A nanobody against a DUF4258 domain-containing protein

The starting design is a nanobody that lays CDR2, CDR3, a little of CDR1 and part of its framework against the strands and loops of a DUF4258 domain-containing protein, with CDR3 also reaching a helix. Every structure and binding effect described here is a computational prediction, not a measurement.

Target sequence: MSKVTYTEHLRLRLKVRKIPKEYPAKIYENPEQNFFDNAEQRRIAVKKLYYNKKMRNMMIVYDENDGFAEIVTIHPISDEKIVNRVISGRWIKNE

Starting nanobody: QVQLQESGGGLVQPGGSLRLSCSASGSVSSIRNMGWYRQALGKQRELVANILSDGTALYIDSVKGRFTISRDNAKNMVYLQMNSLKPEDTAVYFCNAAADAGGNPYRREQYWGQGTQVTVSS

Predicted starting complex, target first:
Amino acid sequence: MSKVTYTEHLRLRLKVRKIPKEYPAKIYENPEQNFFDNAEQRRIAVKKLYYNKKMRNMMIVYDENDGFAEIVTIHPISDEKIVNRVISGRWIKNE
Amino acid sequence: QVQLQESGGGLVQPGGSLRLSCSASGSVSSIRNMGWYRQALGKQRELVANILSDGTALYIDSVKGRFTISRDNAKNMVYLQMNSLKPEDTAVYFCNAAADAGGNPYRREQYWGQGTQVTVSS
Repeated sequence: MSKVTYTEHLRLRLKVRKIPKEYPAKIYENPEQNFFDNAEQRRIAVKKLYYNKKMRNMMIVYDENDGFAEIVTIHPISDEKIVNRVISGRWIKNE
Repeated sequence: QVQLQESGGGLVQPGGSLRLSCSASGSVSSIRNMGWYRQALGKQRELVANILSDGTALYIDSVKGRFTISRDNAKNMVYLQMNSLKPEDTAVYFCNAAADAGGNPYRREQYWGQGTQVTVSS
């Protein structure tokens, strides 16, 4: 079971964007989709969660080393943008 | 400030093998991920394989099962073993390193070698 830490940037974003504090860990622990972002060189996980009055794909950007995860940021992302990032080769599926 | 130097390219027949090597120097303690990209004539540079700081190796579908990336952190080396080479693997292969950036801790800087030519032809 991996230990999860939040960066200061993530903590600020959660507060400013009024995203539930548990969402980044929830996405990390039980993701629906996993990718690696070749442009930013970080891992991506995506999960549909309730945010701003509807279910939205919420994505996290994170690093993982030897059972420790550091989550850097969170934001919503559209299905179309996910598809475009995979088609362009920017995001590699990570199964 | 990371410098990368590739070696191991060359001319090989279809079905042959090559091993690419890349040495890193400079601010090597900041390196998180290392990888190989390739650029065929007239095409955009594409990822081939990436090896993350935790040892996880990632490959594009067209090379899975044929190419193996590995890393020697003590020597600051990354390797690409290329087996069962095909004419479509012909490209300039670039070593890549992604390192933590001092000025923006949430951005990774990427460094590139000069490239080494791999040609697969009968």

Numbering runs sequentially along each chain, not by an antibody scheme. The binder's N33, Y37, N50, A98, R108 and Q110 surround target Q41. Binder L52 and L58 rest on target F36, binder D54 pairs with target R43, and binder Y106 lies against target H9 on the helix.

Trial 1 is A98→V, and the modelled interface deteriorates. Valine in this CDR3 position still touches target Q41, but binder N33, Y37 and N50 lose hydrogen bonds to that residue. The extra methyl groups probably crowd the polar network.

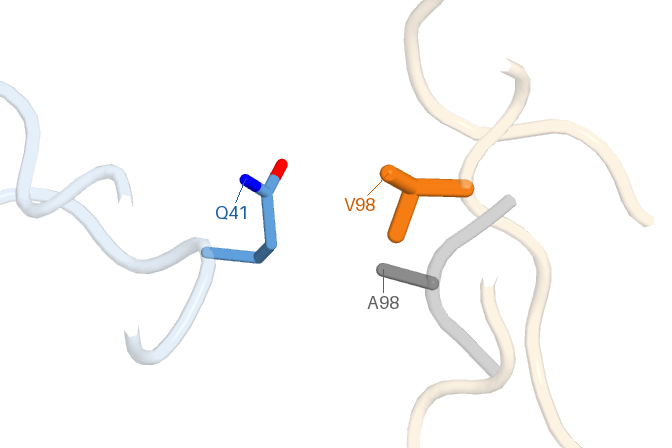
A98→V beside target Q41, with the old side chain gray, the new one orange and the target residue blue. The close-ups each come from a single predicted structure, whose polar contacts are dashed; the description keeps to bonds found in a majority of the models.

Trial 2, N33→W in CDR1, is predicted to be strongly deleterious. The asparagine hydrogen-bonds to both the backbone and side chain of target Q41, and with tryptophan no reliable complex emerges. An indole is likely too bulky for that job.

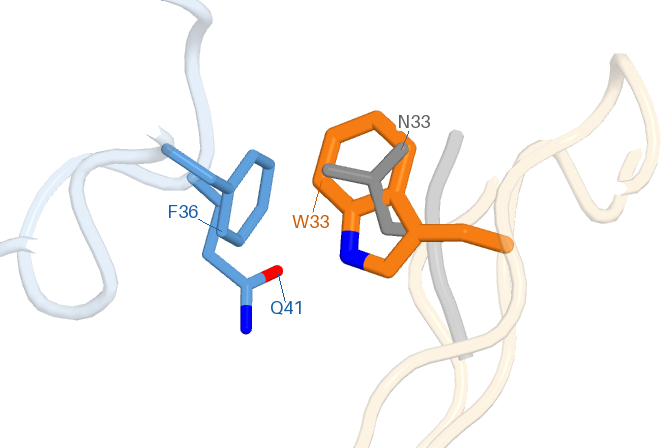
N33→W with target F36 and Q41.

With D54→N + Q110→N in trial 3, the modelled interface deteriorates sharply. Position 54 loses the charge that pairs with target R43, while a shorter amide at 110 may no longer reach the backbone of target N38 and A39. The binder's placement becomes uncertain, and the two effects cannot be separated.

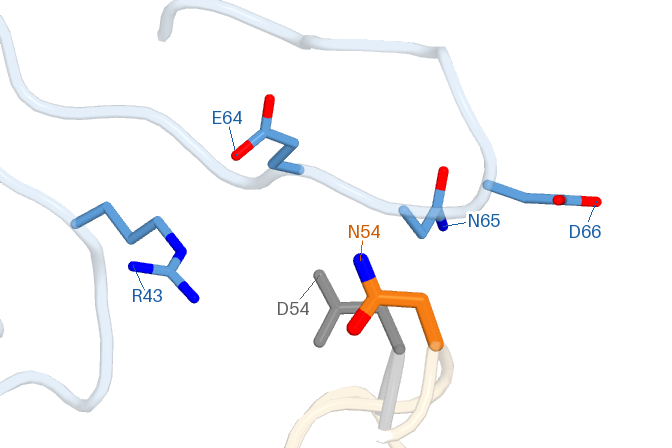
D54→N with target R43, E64, N65 and D66.

Trial 4, D54→L, is predicted to be beneficial and becomes the current lead. The salt bridge to target R43 goes and the binder shifts, setting this CDR2 leucine against target E64, G67 and F68, with a backbone hydrogen bond to E64. A nonpolar side chain may be easier than a carboxylate to seat beside this acidic stretch.

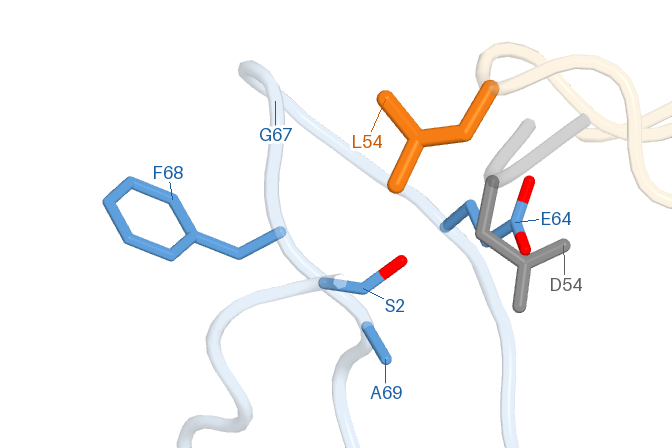
D54→L with target E64, G67 and F68, the old binder superposed on the new pose.

In trial 5, L58→F makes the modelled interface deteriorate badly. In the current lead this CDR2 leucine nestles among target F35, F36, R43, I92 and N94. The variant finds no convincing position, perhaps because the ring cannot fit with the rest of the binder unchanged.

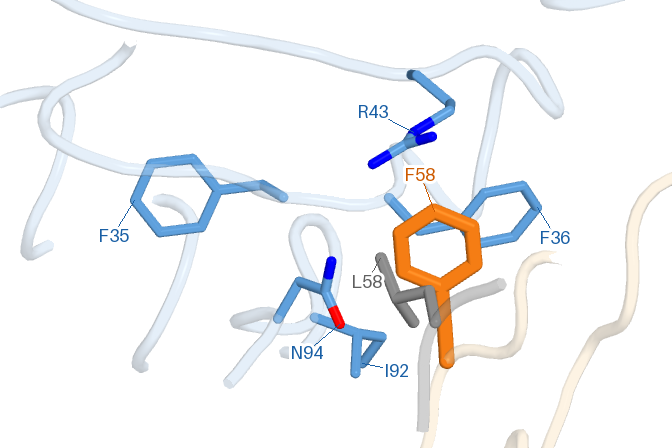
L58→F with target F35, F36, R43, I92 and N94.

Trial 6 tests L58→N, and the prediction is strongly deleterious. The binder adopts a different pose, with the asparagine against target F68. A small polar amide presumably cannot stand in for leucine on the largely nonpolar patch around target F36.

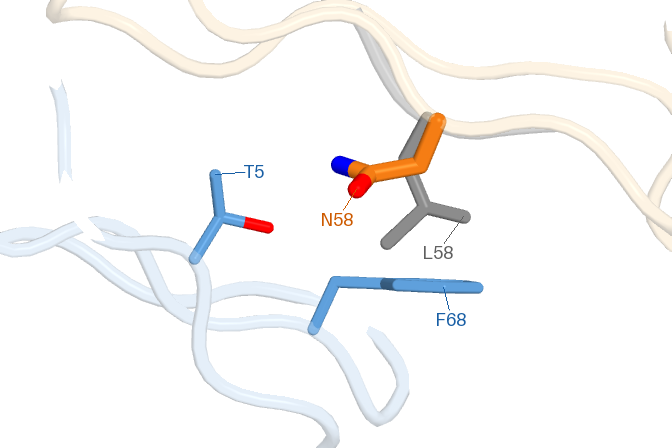
L58→N with target T5 and F68, the old binder superposed on the new pose.

Trial 7 is A98→I, and the modelled interface deteriorates severely. Alanine fits against target Q41, whereas isoleucine leaves no dependable pose. Together with the valine result, this suggests little room for a branched side chain.

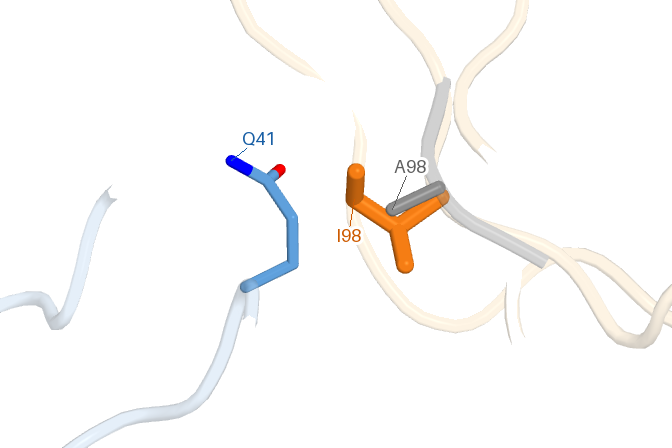
A98→I with target Q41, the variant superposed on the earlier pose.

Trial 8 combines R32→Q + T56→G + L58→F; the modelled interface improves greatly, and all three join the current lead. Position 32 gives up its hydrogen bond to target N65, and G56 bonds to N65 through the backbone, in place of threonine's bonds to target R43 and E64. In the shifted pose, F58 lies on target F36, R43 and N94, and binder N50 regains its bond to target Q41. Since phenylalanine alone fares badly, context matters. Glycine may let CDR2 adjust around the ring, though no variant isolates that effect.

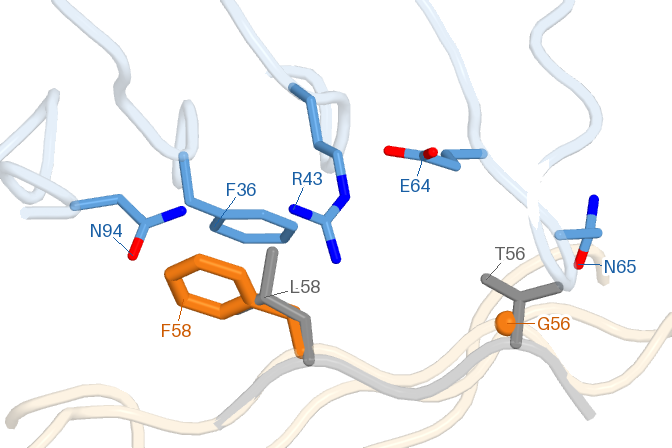
L58→F and T56→G with target F36, R43, E64, N65 and N94, the old binder superposed on the new pose.

For trial 9, N50→K + F58→Y, the predicted effect is strongly deleterious. N50 touches target F36 and bonds to target Q41, with F58 sharing the F36 surface, and the variant cannot be placed reliably. Either the long charged lysine or the added hydroxyl could upset that fit.

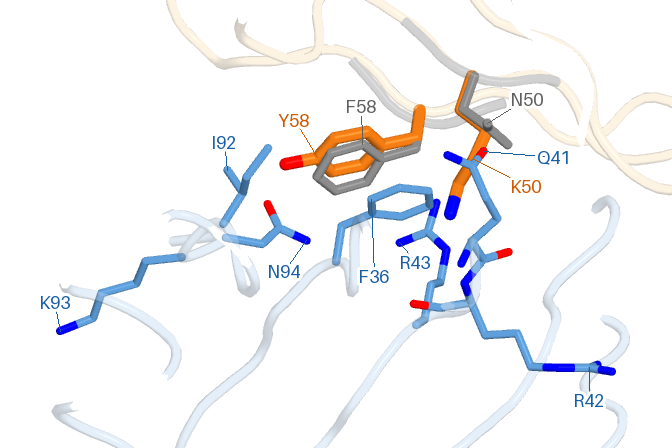
N50→K and F58→Y with target F36, Q41, R43 and N94, the variant superposed on the earlier pose.

Trial 10 brings N33→S + A57→D, and the modelled interface deteriorates. Serine only grazes target Q41 and loses the bond to its backbone, while D57 keeps alanine's backbone bond to target R43. The contacts point to serine's shorter reach, but the new charge may contribute.

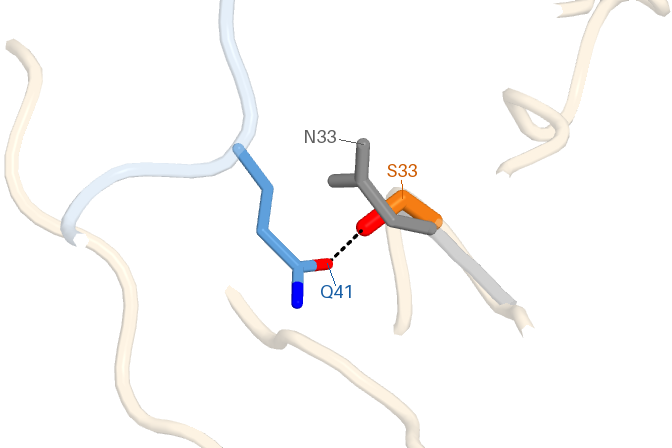
N33→S with target Q41.

L54→M + F58→D, trial 11, is predicted to be highly deleterious. The binder sits differently, with position 54 moving from target N65 to target T5 and E70. D58 leaves the target's F36 patch and ends up near the like charge of target D66. As with asparagine, a small polar group seems ill suited to position 58.

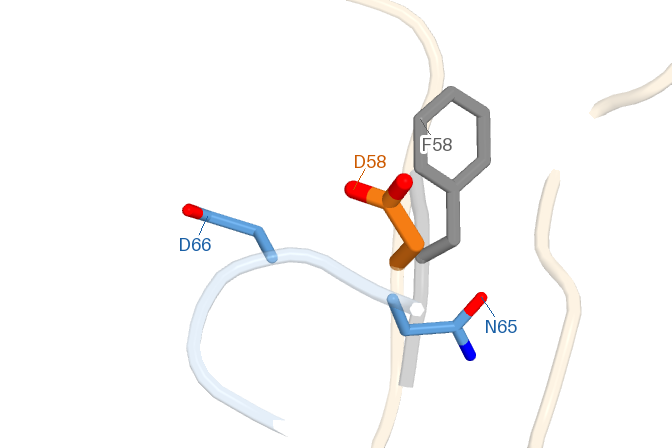
F58→D with target N65 and D66, the old binder superposed on the new pose.

Trial 12, V28→T, is predicted to be neutral and is not kept. Neither side chain makes lasting contact with the target from this CDR1 position.

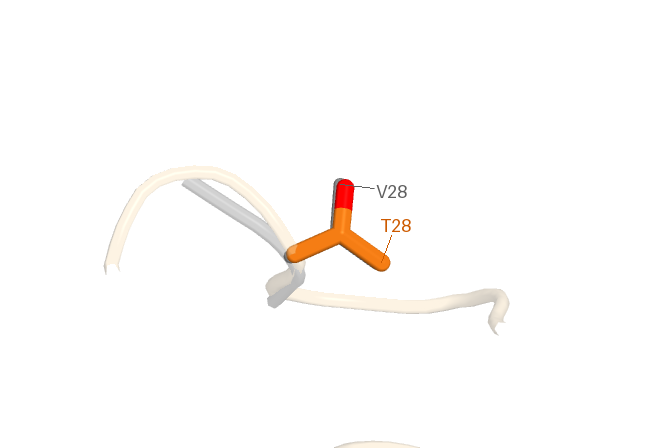
V28→T, with no target residue close enough to draw.

With A98→V + R108→S + Q110→K in trial 13, the modelled interface deteriorates drastically. All three original CDR3 residues contact target Q41; R108 also pairs with target D63, and Q110 bonds to the target backbone at N38 and A39. No credible pose remains. Valine is already unfavorable alone, and losing those polar contacts probably adds to the damage.

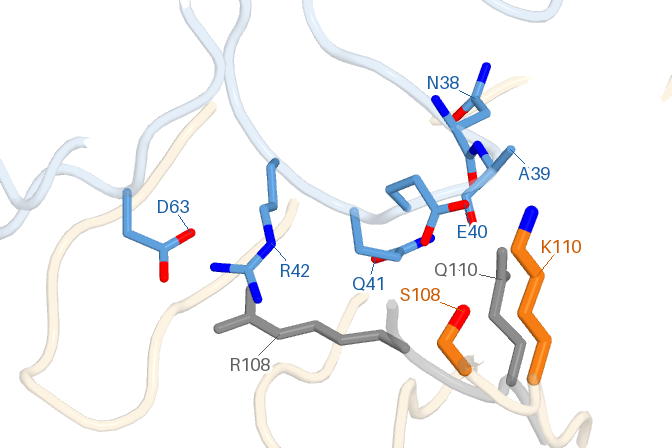
R108→S and Q110→K with target N38, A39, Q41, R42 and D63, the variant superposed on the earlier pose.

Trial 14, D100→T + Y106→R, is strongly deleterious in the prediction. D100 has no persistent partner, whereas Y106 lies on target H9 and V72. The variant's pose is unresolved, but arginine would plausibly be unwelcome near the target's R13 and R42.

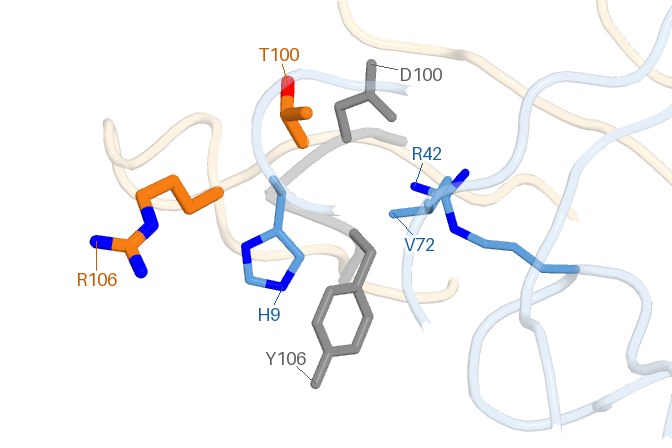
Y106→R and D100→T with target H9, R42 and V72, the variant superposed on the earlier pose.

Trial 15 is L54→D + G103→R + N104→Y, and the modelled interface deteriorates markedly. The restored aspartate pairs with target R43 but sits close to the negative target E64, and binder Y37 loses its bond to target Q41. R103 makes no stable contact and Y104 only brushes target R42. Repulsion at 54 would agree with trial 4, although losing a glycine could also strain CDR3.

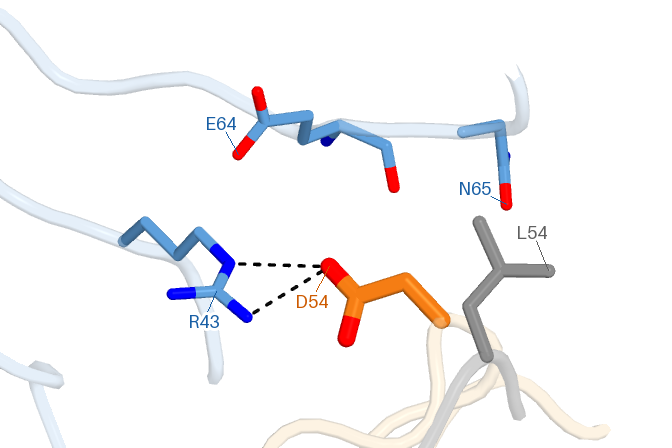
L54→D with target R43, E64 and N65, the old binder superposed on the new pose.

In trial 16, A57→K + Y106→E, the modelled interface improves, and both replacements enter the current lead. K57 simply keeps the backbone bond to target R43. Where tyrosine lay on target H9 and V72, glutamate hydrogen-bonds to target H9 and T73 and forms a salt bridge with target R13. Matching that positive charge is the likelier source of the gain and would fit the arginine result, though lysine's share is unknown.

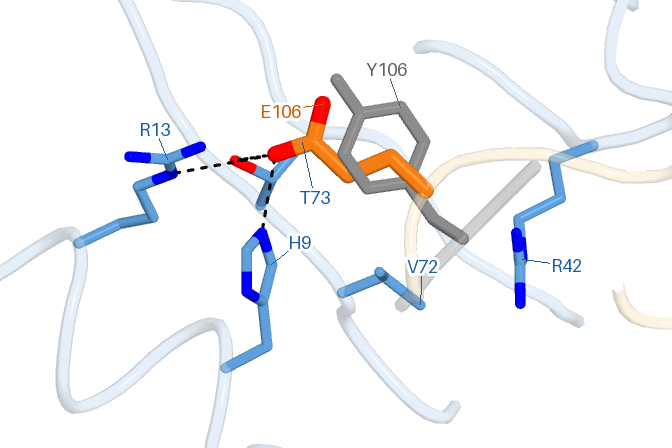
Y106→E with target H9, R13, R42, V72 and T73.

Trial 17, N33→D + R107→K + R108→E, is predicted to be severely deleterious. In the current lead, N33 bonds to the backbone of target Q41, while R107 and R108 pair with target E40 and D63 respectively. The variant has no trustworthy pose. Reversing the charge opposite D63 is an obvious suspect, but any of the three could contribute.

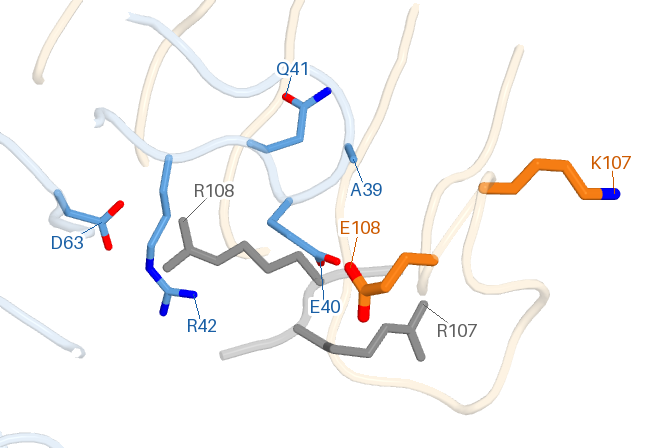
R108→E and R107→K with target E40, Q41, R42 and D63, the variant superposed on the earlier pose.

The best design is that of trial 16, carrying R32→Q + D54→L + T56→G + A57→K + L58→F + Y106→E. Its interface is modelled with confidence and is predicted to be far better than the starting one.

Final nanobody: QVQLQESGGGLVQPGGSLRLSCSASGSVSSIQNMGWYRQALGKQRELVANILSLGGKFYIDSVKGRFTISRDNAKNMVYLQMNSLKPEDTAVYFCNAAADAGGNPERREQYWGQGTQVTVSS

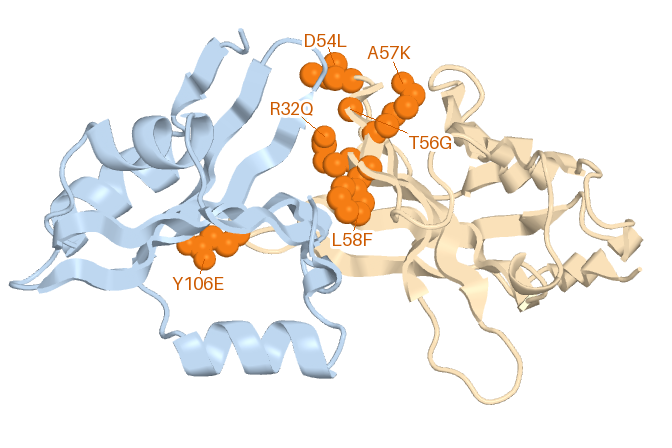
The final complex, with the target pale blue, the binder pale orange and side chains that differ from the start as orange spheres.

The predictions favor a binder that encloses target Q41 with the polar side chains of N33, Y37, N50 and Q110, beside a small alanine at 98. In CDR2 they favor leucine over aspartate at 54 and a hydrophobic residue at 58 against target F36, with phenylalanine succeeding only alongside G56 and Q32. In CDR3 they favor complementary charges: E106, R107 and R108 facing target R13, E40 and D63 respectively. They disfavor added bulk at binder positions 33 and 98 and small polar residues at 58. On the weaker evidence of combined replacements, they also disfavor a positive charge at 50 or 106 and the loss of R108 or Q110.